# Redesigning an antibody Fv against an archaeal HTH protein

Our target was an HTH asnC-type domain-containing protein from Archaea.

Target sequence: MMDDIDERILQALKENARMTYVDIGRAVGLSEGAVRNRIQALLDSGVIRRFTIEVATSVRVRALIMISVDPSTPTHAVSEAVGRMKVVERIYEITGEYDIAAVVASPSIEGVNRCIEEIRCIEGVERTNTMIVLRTL

Starting Fv, numbered sequentially along each chain: VH: QVQLQQSGPELEKPGASVKISCKASGYTFTSFSMNWVKQSHGKSLEWIGLINPRDRETSYNQKFRGKATLTVDKSSSTAYMDLLSLTSEDSAVYFCARSQKVLLTLKYWGSGTPVTVSS VL: DIELTQSPAIMSASPGEKVTMTCSASSSVKGIHWYQQKSGTSPKRWIYDTSVLDSGVPGRFSGSGSGNSYSLTISSVEAEDDATYYCQQGIDDKITFGSGTKVEIK

A model of the two together, with the target as the first chain:
């Protein structure tokens, strides 16, 4: 499955995904080819899901929207619908009082409000509770 | 109760235009898109287009661009479809149907407006 | 634009038989909605988001599928199921209907 060397490769990539395979190999004691094969295996198995970037962009309003779903509606149907919205960055299906937590981001508070209104119109949504993010650390 | 009440049957000549209406009640009109669907006698359903009443943005099936024009009147919660330059191929029943903006599923339908274009 | 192909176009069934109809999309879609229409009436949404039965739809109906291949199954047809069934997809404010499957119950 995954060994100690794979874990060290993943840690190096988490710190800098642009490290060359040569540099990763130097860090973990492998050739460039061995590193390439291991990374490809991690991609093929789904351990590495994707490479992406984090950008510092213009000010965005973020909110955490908690959603409760009517018992007669499958939770995954609601979460899939919510996930189609472009302002939605992340979705969690959760336990407790609420069934879904969505992280949304918009250039404006009006965009967050429209997102809330659209979520409330999705079939099966009973209640929402929205918290505006004041700061991200 | 969501209700979509459509205007009555139309009988028109080739080359004419017709405007049919769909009055919505029982929900917040600006929260859902209004769709129009054509069904010729004994034939399948064809989506014509939709309009978002909040900002009046429209999306059309390419086949109906230039044939159909969708508008709304927010104060009366009414959607309209204009059909231009009618031909016998425009003879059909036309339905309005409300869609949720995210799933684009059509739970509520009007009863249909028959349009007959006679030569 | 996404095309939906329904098969078969027409089928006959006797009460108690199992029937399955399919809806194939020209490219991957996120889900399919199904409508039942009886002669002279408006379509009624029957199944939405692939597998969720609308209120009042009998449990003998089911929907399934993913990607570009979807189906509606009636486990044991009844006379009241005589109707035309349409599939529908919606992406980016564009909607497509399938051509329909007419189910005739003898």
């Amino acid at each position: 499955m995954m060994d100690d060397i794979d874990e060290r490769i993943l840690q190096a990539l988490k710190e800098n995904a642009r490290m060359t395979y040569v540099d990763i190999g130097r860090a973990v004691g492998l050739s460039e080819g061995a590193v390439r094969n291991r990374i490809q295996a991690l991609l093929d198995s789904g351990v590495i899901r994707r490479f992406t970037i984090e950008v510092a962009t213009s000010v965005r309003v973020r909110a955490l929207i908690m959603i409760s779903v009517d018992p007669s509606t499958p939770t995954h149907a609601v979460s899939e619908a919510v996930g189609r919205m472009k302002v939605v960055e992340r979705i969690y299906e959760i336990t407790g009082e609420y069934d879904i937590a969505a992280v949304v981001a918009s250039p404006s508070i009006e965009g967050v409000n429209r997102c809330i209104e659209e979520i409330r119109c999705i079939e099966g949504v009973e209640r929402t509770n929205t918290m505006i993010v004041l700061r991200t650390l | 109760q969501v209700q979509l009440q459509q205007s009555g049957p139309e009988l028109e000549k080739p080359g004419a235009s017709v405007k049919i209406s769909c009055k919505a009640s029982g929900y917040t009109f600006t929260s859902f898109s209004m769709n129009w669907v054509k069904q010729s006698h004994g034939k399948s359903l064809e989506w014509i287009g939709l309009i978002n009443p909040r900002d009046r943005e429209t999306s059309y099936n390419q086949k109906f661009r230039g044939k159909a024009t969708l508008t709304v009147d927010k104060s009366s919660s009414t959607a309209y479809m204009d059909l231009l330059s009618l031909t016998s191929e425009d003879s059909a029943v036309y339905f309005c149907a409300r869609s949720q903006k995210v799933l684009l599923t059509l739970k509520y339908w009007g009863s249909g407006t028959p349009v007959t274009v006679s030569s | 634009d996404i095309e939906l192909t329904q098969s078969p176009a027409i089928m006959s069934a006797s009460p108690g038989e199992k029937v399955t109809m399919t809806c194939s999309a020209s490219s991957s879609v996120k889900g399919i909605h199904w409508y039942q229409q009886k002669s002279g009436t408006s379509p009624k949404r029957w199944i939405y988001d692939t597998s969720v039965l609308d209120s009042g739809v009998p449990g003998r109906f089911s929907g399934s599928g993913s990607g570009n291949s979807y189906s509606l199954t009636i486990s044991s047809v009844e006379a009241e199921d005589d109707a035309t069934y349409y599939c529908q997809q919606g992406i980016d404010d564009k909607i497509t209907f399938g051509s329909g499957t007419k189910v005739e119950i003898k």

All the structures and binding outcomes here were computed predictions, not assay measurements.

## 1. VH S31R, K101P, L103N and L104G

We began with one change in CDR-H1 and three in CDR-H3, and the mutant was predicted to bind more loosely than the starting design. VH L103 had rested against target A81, while VH S31 and K101 had only grazed the target. No reliable pose emerged, and no single change could be blamed.

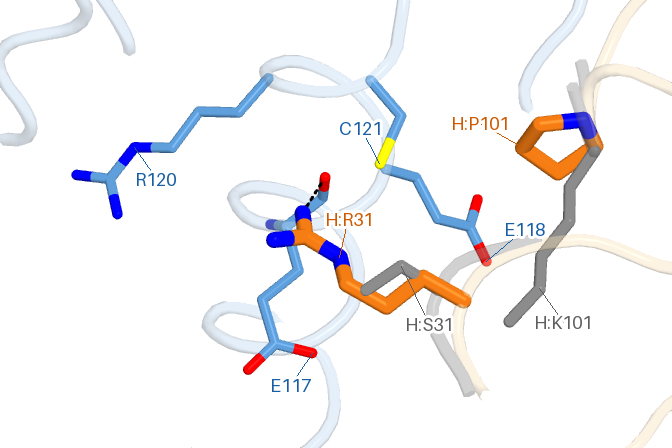
VH S31R and K101P near target E117, E118, R120 and C121, with old side chains gray, new ones orange and target residues blue. Each close-up shows one of several predicted models, with close polar atoms joined by dashes; the description keeps to bonds found in a majority of the models.

## 2. VL G90W

Against the running best, still the starting design, VL G90W in CDR-L3 was predicted to be far worse. The glycine had just brushed target R84. With no dependable pose to inspect, we could only suspect that tryptophan was too bulky.

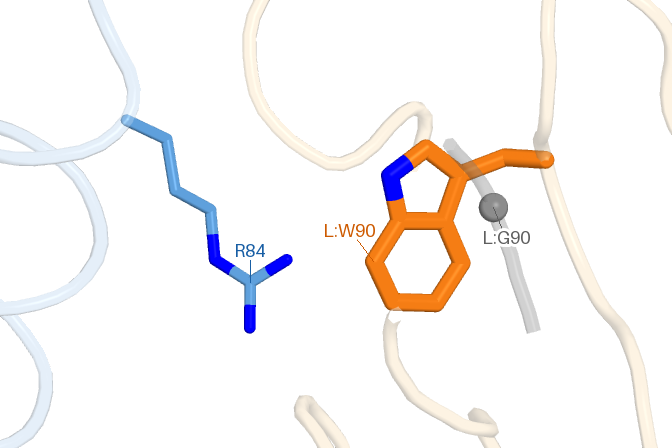
VL G90W beside target R84.

## 3. VH L103I and K107M, VL G31R and V52I

Swapping in these four CDR changes left a much weaker predicted binder, with no trustworthy pose. Methionine could not keep the salt bridge from VH K107 to target E123, and VL R31 put a positive charge near target R84. Either might have hurt, as might altered packing on target A81 and P74.

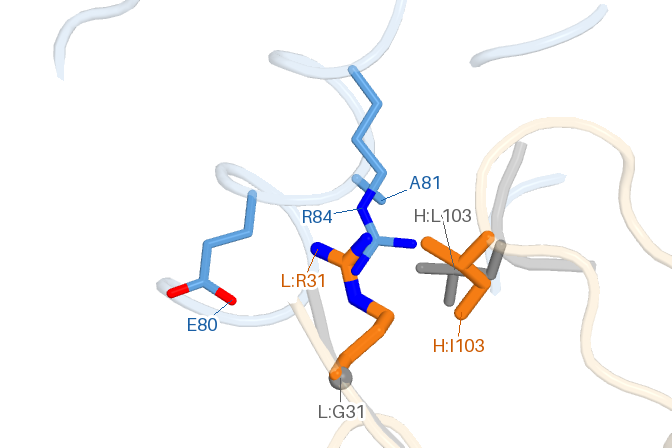
VH L103I and VL G31R, laid onto the earlier pose, with target E80, A81 and R84.

## 4. VH T105V

With VH T105V in CDR-H3, the mutant was likely on par with the running best, by prediction. Neither side chain held a steady target contact, which probably explained the indifference. Threonine stayed.

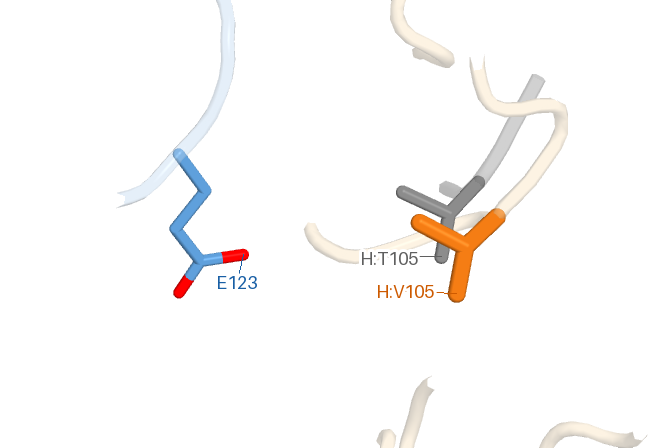
VH T105V with target E123.

## 5. VH L103W

What VH L103W did to predicted binding was leave it about the same. Leucine had packed on target A81; tryptophan also reached target E80, and VL D49 settled against target A77. So extra contact brought no evident gain, and we kept leucine.

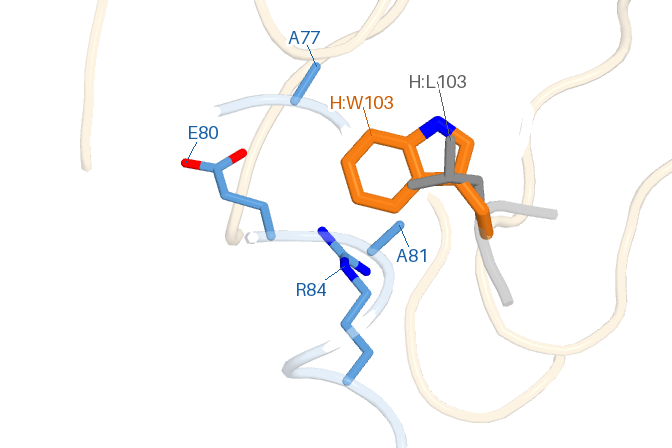
VH L103W with target A77, E80, A81 and R84.

## 6. VL Y48S

As for the framework change VL Y48S, the mutant was predicted to bind far more loosely. Tyrosine had lain against E123 in a target loop, and with serine the pose became uncertain. Serine offered a hydroxyl but no ring, suggesting that the broad packing surface mattered.

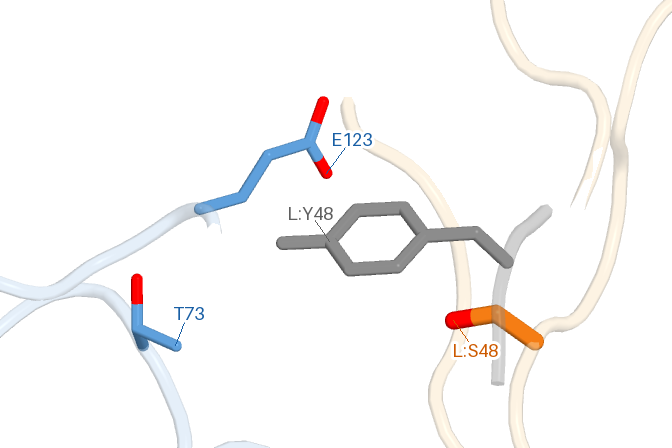
VL Y48S with target T73 and E123.

## 7. VH F32E

Compared with the running best, VH F32E in CDR-H1 was computed to be far worse. Phenylalanine had covered target C121, and the mutant found no convincing pose. A charged carboxylate was probably a poor partner for that largely nonpolar cysteine, on a helix already carrying glutamates.

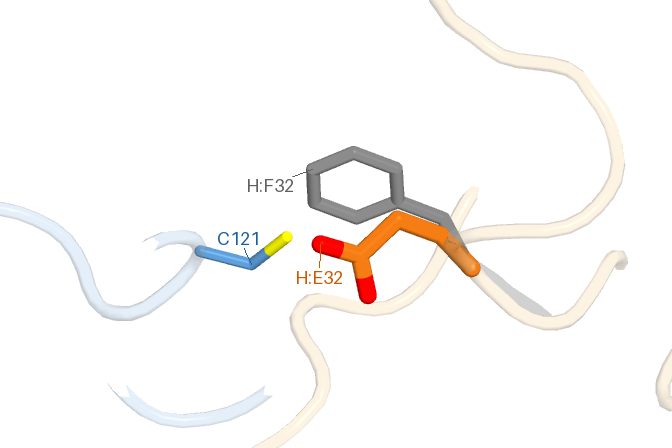
VH F32E, laid onto the earlier pose, beside target C121.

## 8. VL Y48W

Putting in VL Y48W gave a stronger predicted binder. Where tyrosine had packed only on target E123, tryptophan also reached target T73 and A77. Its larger ring system apparently spanned the patch better. This became the running best.

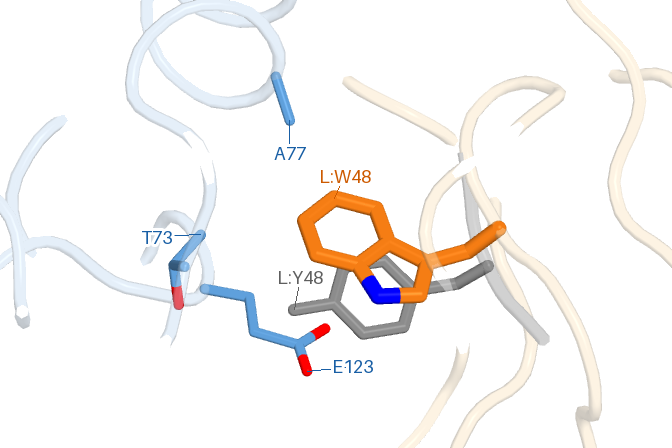
VL Y48W with target T73, A77 and E123.

## 9. VH S31I, N52D and R54H, VL D49Y

With these four CDR changes, the mutant was predicted to be a better binder than the running best. VL D49 had sat near the like charge of target E80; tyrosine removed that pairing and packed on target H76 and A77. VH I31 packed on target E118 and C121, where serine had barely reached the cysteine. VH H54 leaned on target R114, whereas arginine had only skimmed target E117. VH position 52 made no steady contact either way.

Elsewhere, VH K101 gained a salt bridge to target E118 and VH Q100 a hydrogen bond to the target C121 backbone, while VL K30 lost its backbone hydrogen bond to target R84. Better packing and less repulsion plausibly helped, but we could not divide the credit. All four changes were carried forward.

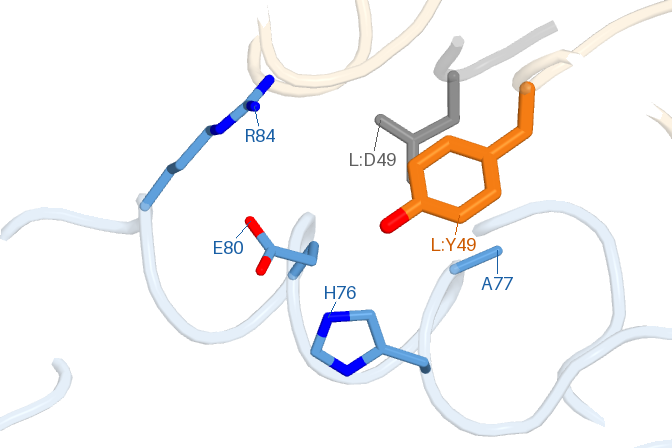
VL D49Y with target H76, A77, E80 and R84.

## 10. VH Q100H

The predicted effect of VH Q100H, in CDR-H3, was to strengthen binding greatly. Glutamine had hydrogen-bonded to the target C121 backbone and touched target I122. Histidine bonded instead to the target E118 backbone and packed on E118, C121 and I122, while VH V102 gained a backbone hydrogen bond to target R84. A flat, polar ring seemed to suit this helix end by packing and bonding at once. This became the running best.

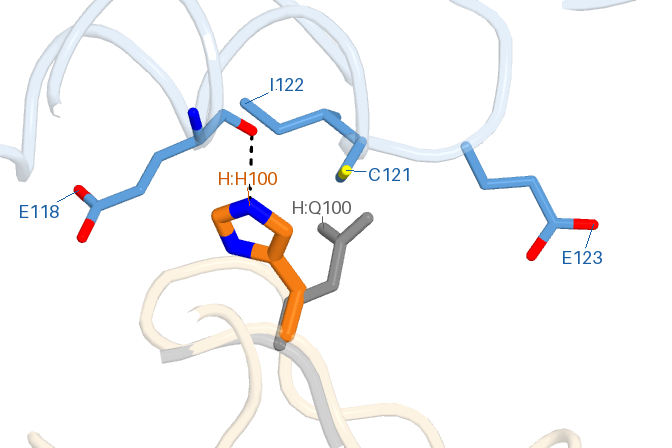
VH Q100H with target E118, C121, I122 and E123.

## 11. VH F32Y, K101G and V102N, VL W48F

This mutant was predicted to bind far more loosely than the running best. VH G101 gave up the salt bridge to target E118, though it also shed a like-charge pairing with target R114. VH N102 lost valine's contact with target M85 and its backbone bond to target R84. VL F48 no longer reached target T73, and VL Y49 lost a hydrogen bond to target E80.

VH Y32 and N102 did form new hydrogen bonds, to the backbones of target C121 and A81 respectively. The gains apparently fell short of the losses, though no change was isolated.

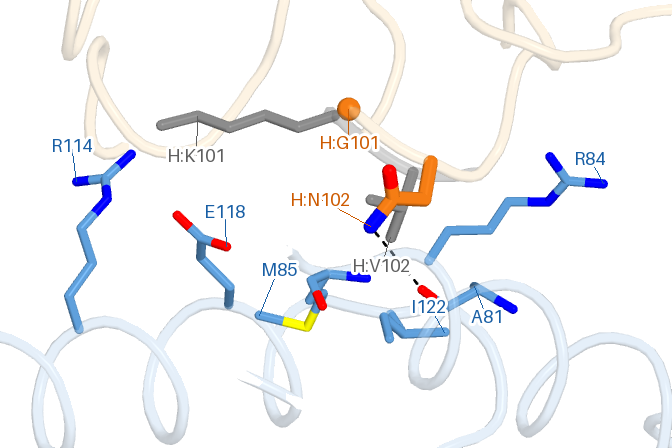
VH V102N and K101G with target A81, R84, M85, R114, E118 and I122.

## 12. VL I91K

Set against the running best, VL I91K in CDR-L3 was predicted to be roughly equivalent. Neither residue engaged the target steadily, and a new contact between VH V102 and target I122 made no apparent difference. Isoleucine stayed.

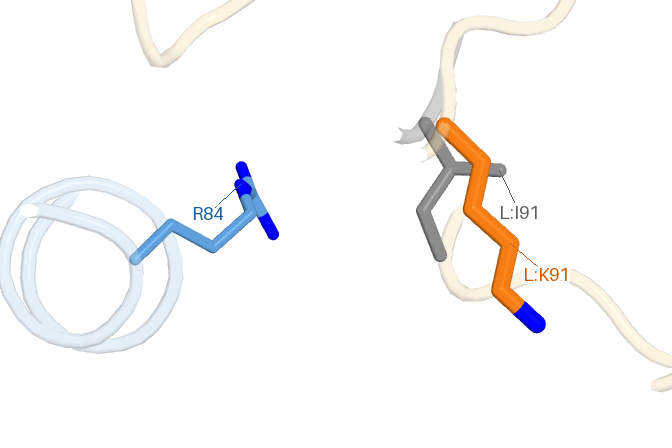
VL I91K with target R84.

## 13. VL W48Y

Swapping tyrosine back in with VL W48Y left a weaker predicted binder. It hydrogen-bonded to target E123 but lost tryptophan's packing on target T73. Neighbors found new contacts, yet VH K107 lost its salt bridge to target E123, and VH H54 and VL Y49 lost hydrogen bonds to target R114 and E80 respectively. Again, the larger ring seemed to matter, so tryptophan stayed.

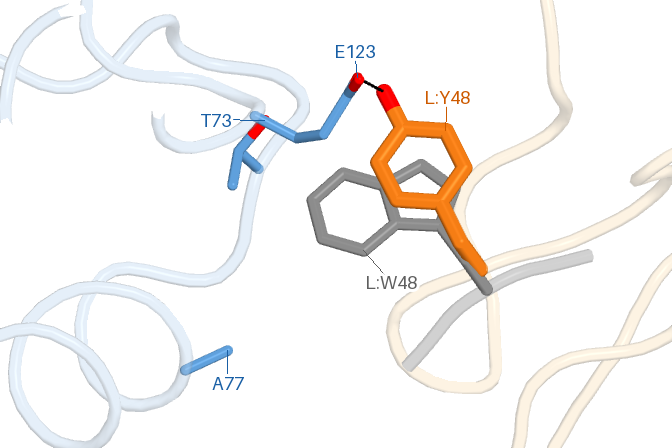
VL W48Y with target T73, A77 and E123.

## 14. VL D54S

With VL D54S in CDR-L2, predicted binding was on par with the running best. Serine removed a like-charge pairing with target E123 and made no steady contact of its own. That repulsion presumably cost little, and aspartate stayed.

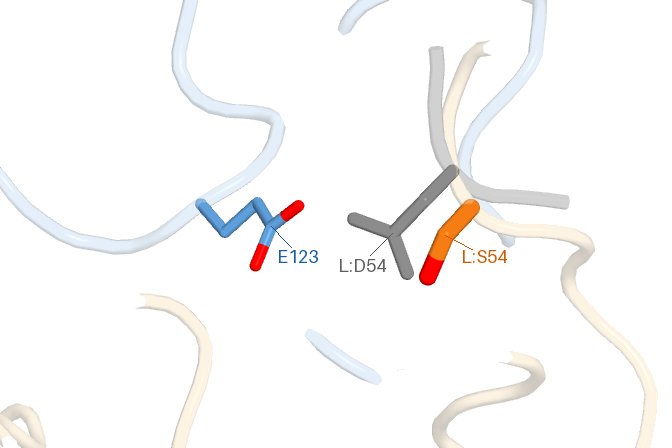
VL D54S with target E123.

## What the predictions favored

The overall best was the tenth mutant, carrying VH S31I, N52D, R54H and Q100H with VL Y48W and D49Y. It had a confidently modelled interface and was predicted to bind far better than the start.

Final Fv: VH: QVQLQQSGPELEKPGASVKISCKASGYTFTIFSMNWVKQSHGKSLEWIGLIDPHDRETSYNQKFRGKATLTVDKSSSTAYMDLLSLTSEDSAVYFCARSHKVLLTLKYWGSGTPVTVSS VL: DIELTQSPAIMSASPGEKVTMTCSASSSVKGIHWYQQKSGTSPKRWIWYTSVLDSGVPGRFSGSGSGNSYSLTISSVEAEDDATYYCQQGIDDKITFGSGTKVEIK

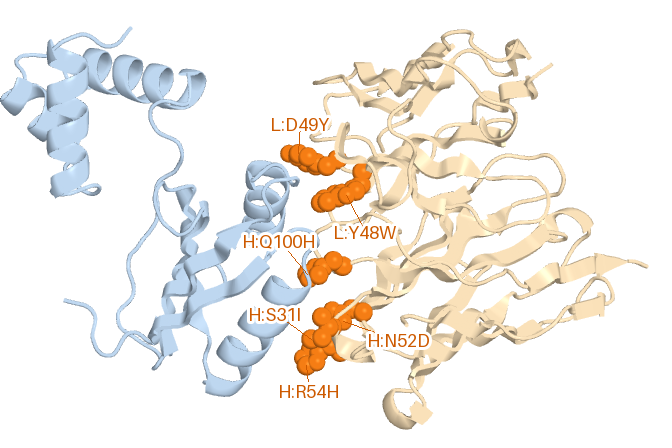
The whole final complex, with the target pale blue, the binder pale orange and side chains differing from the start as orange spheres.

So what did this target want? The predictions most clearly favored histidine at VH 100, packing and hydrogen-bonding around target E118 to I122; tryptophan at VL 48, spanning target T73 and E123; and phenylalanine over glutamate at VH 32, covering target C121.

With less certainty about their separate roles, they favored nonpolar side chains at VH 31 and 102, against target C121 and the A81 to M85 patch respectively. Polar rings at VH 54 and VL 49 met target R114 and E80. Positive charges paired VH 101 with target E118, and VH 107 and VL 45 with target E123.

The predictions argued against shrinking VL 48, putting an acid at VH 32 or placing tryptophan at VL 90. And an added contact or a removed like charge did not always improve predicted binding.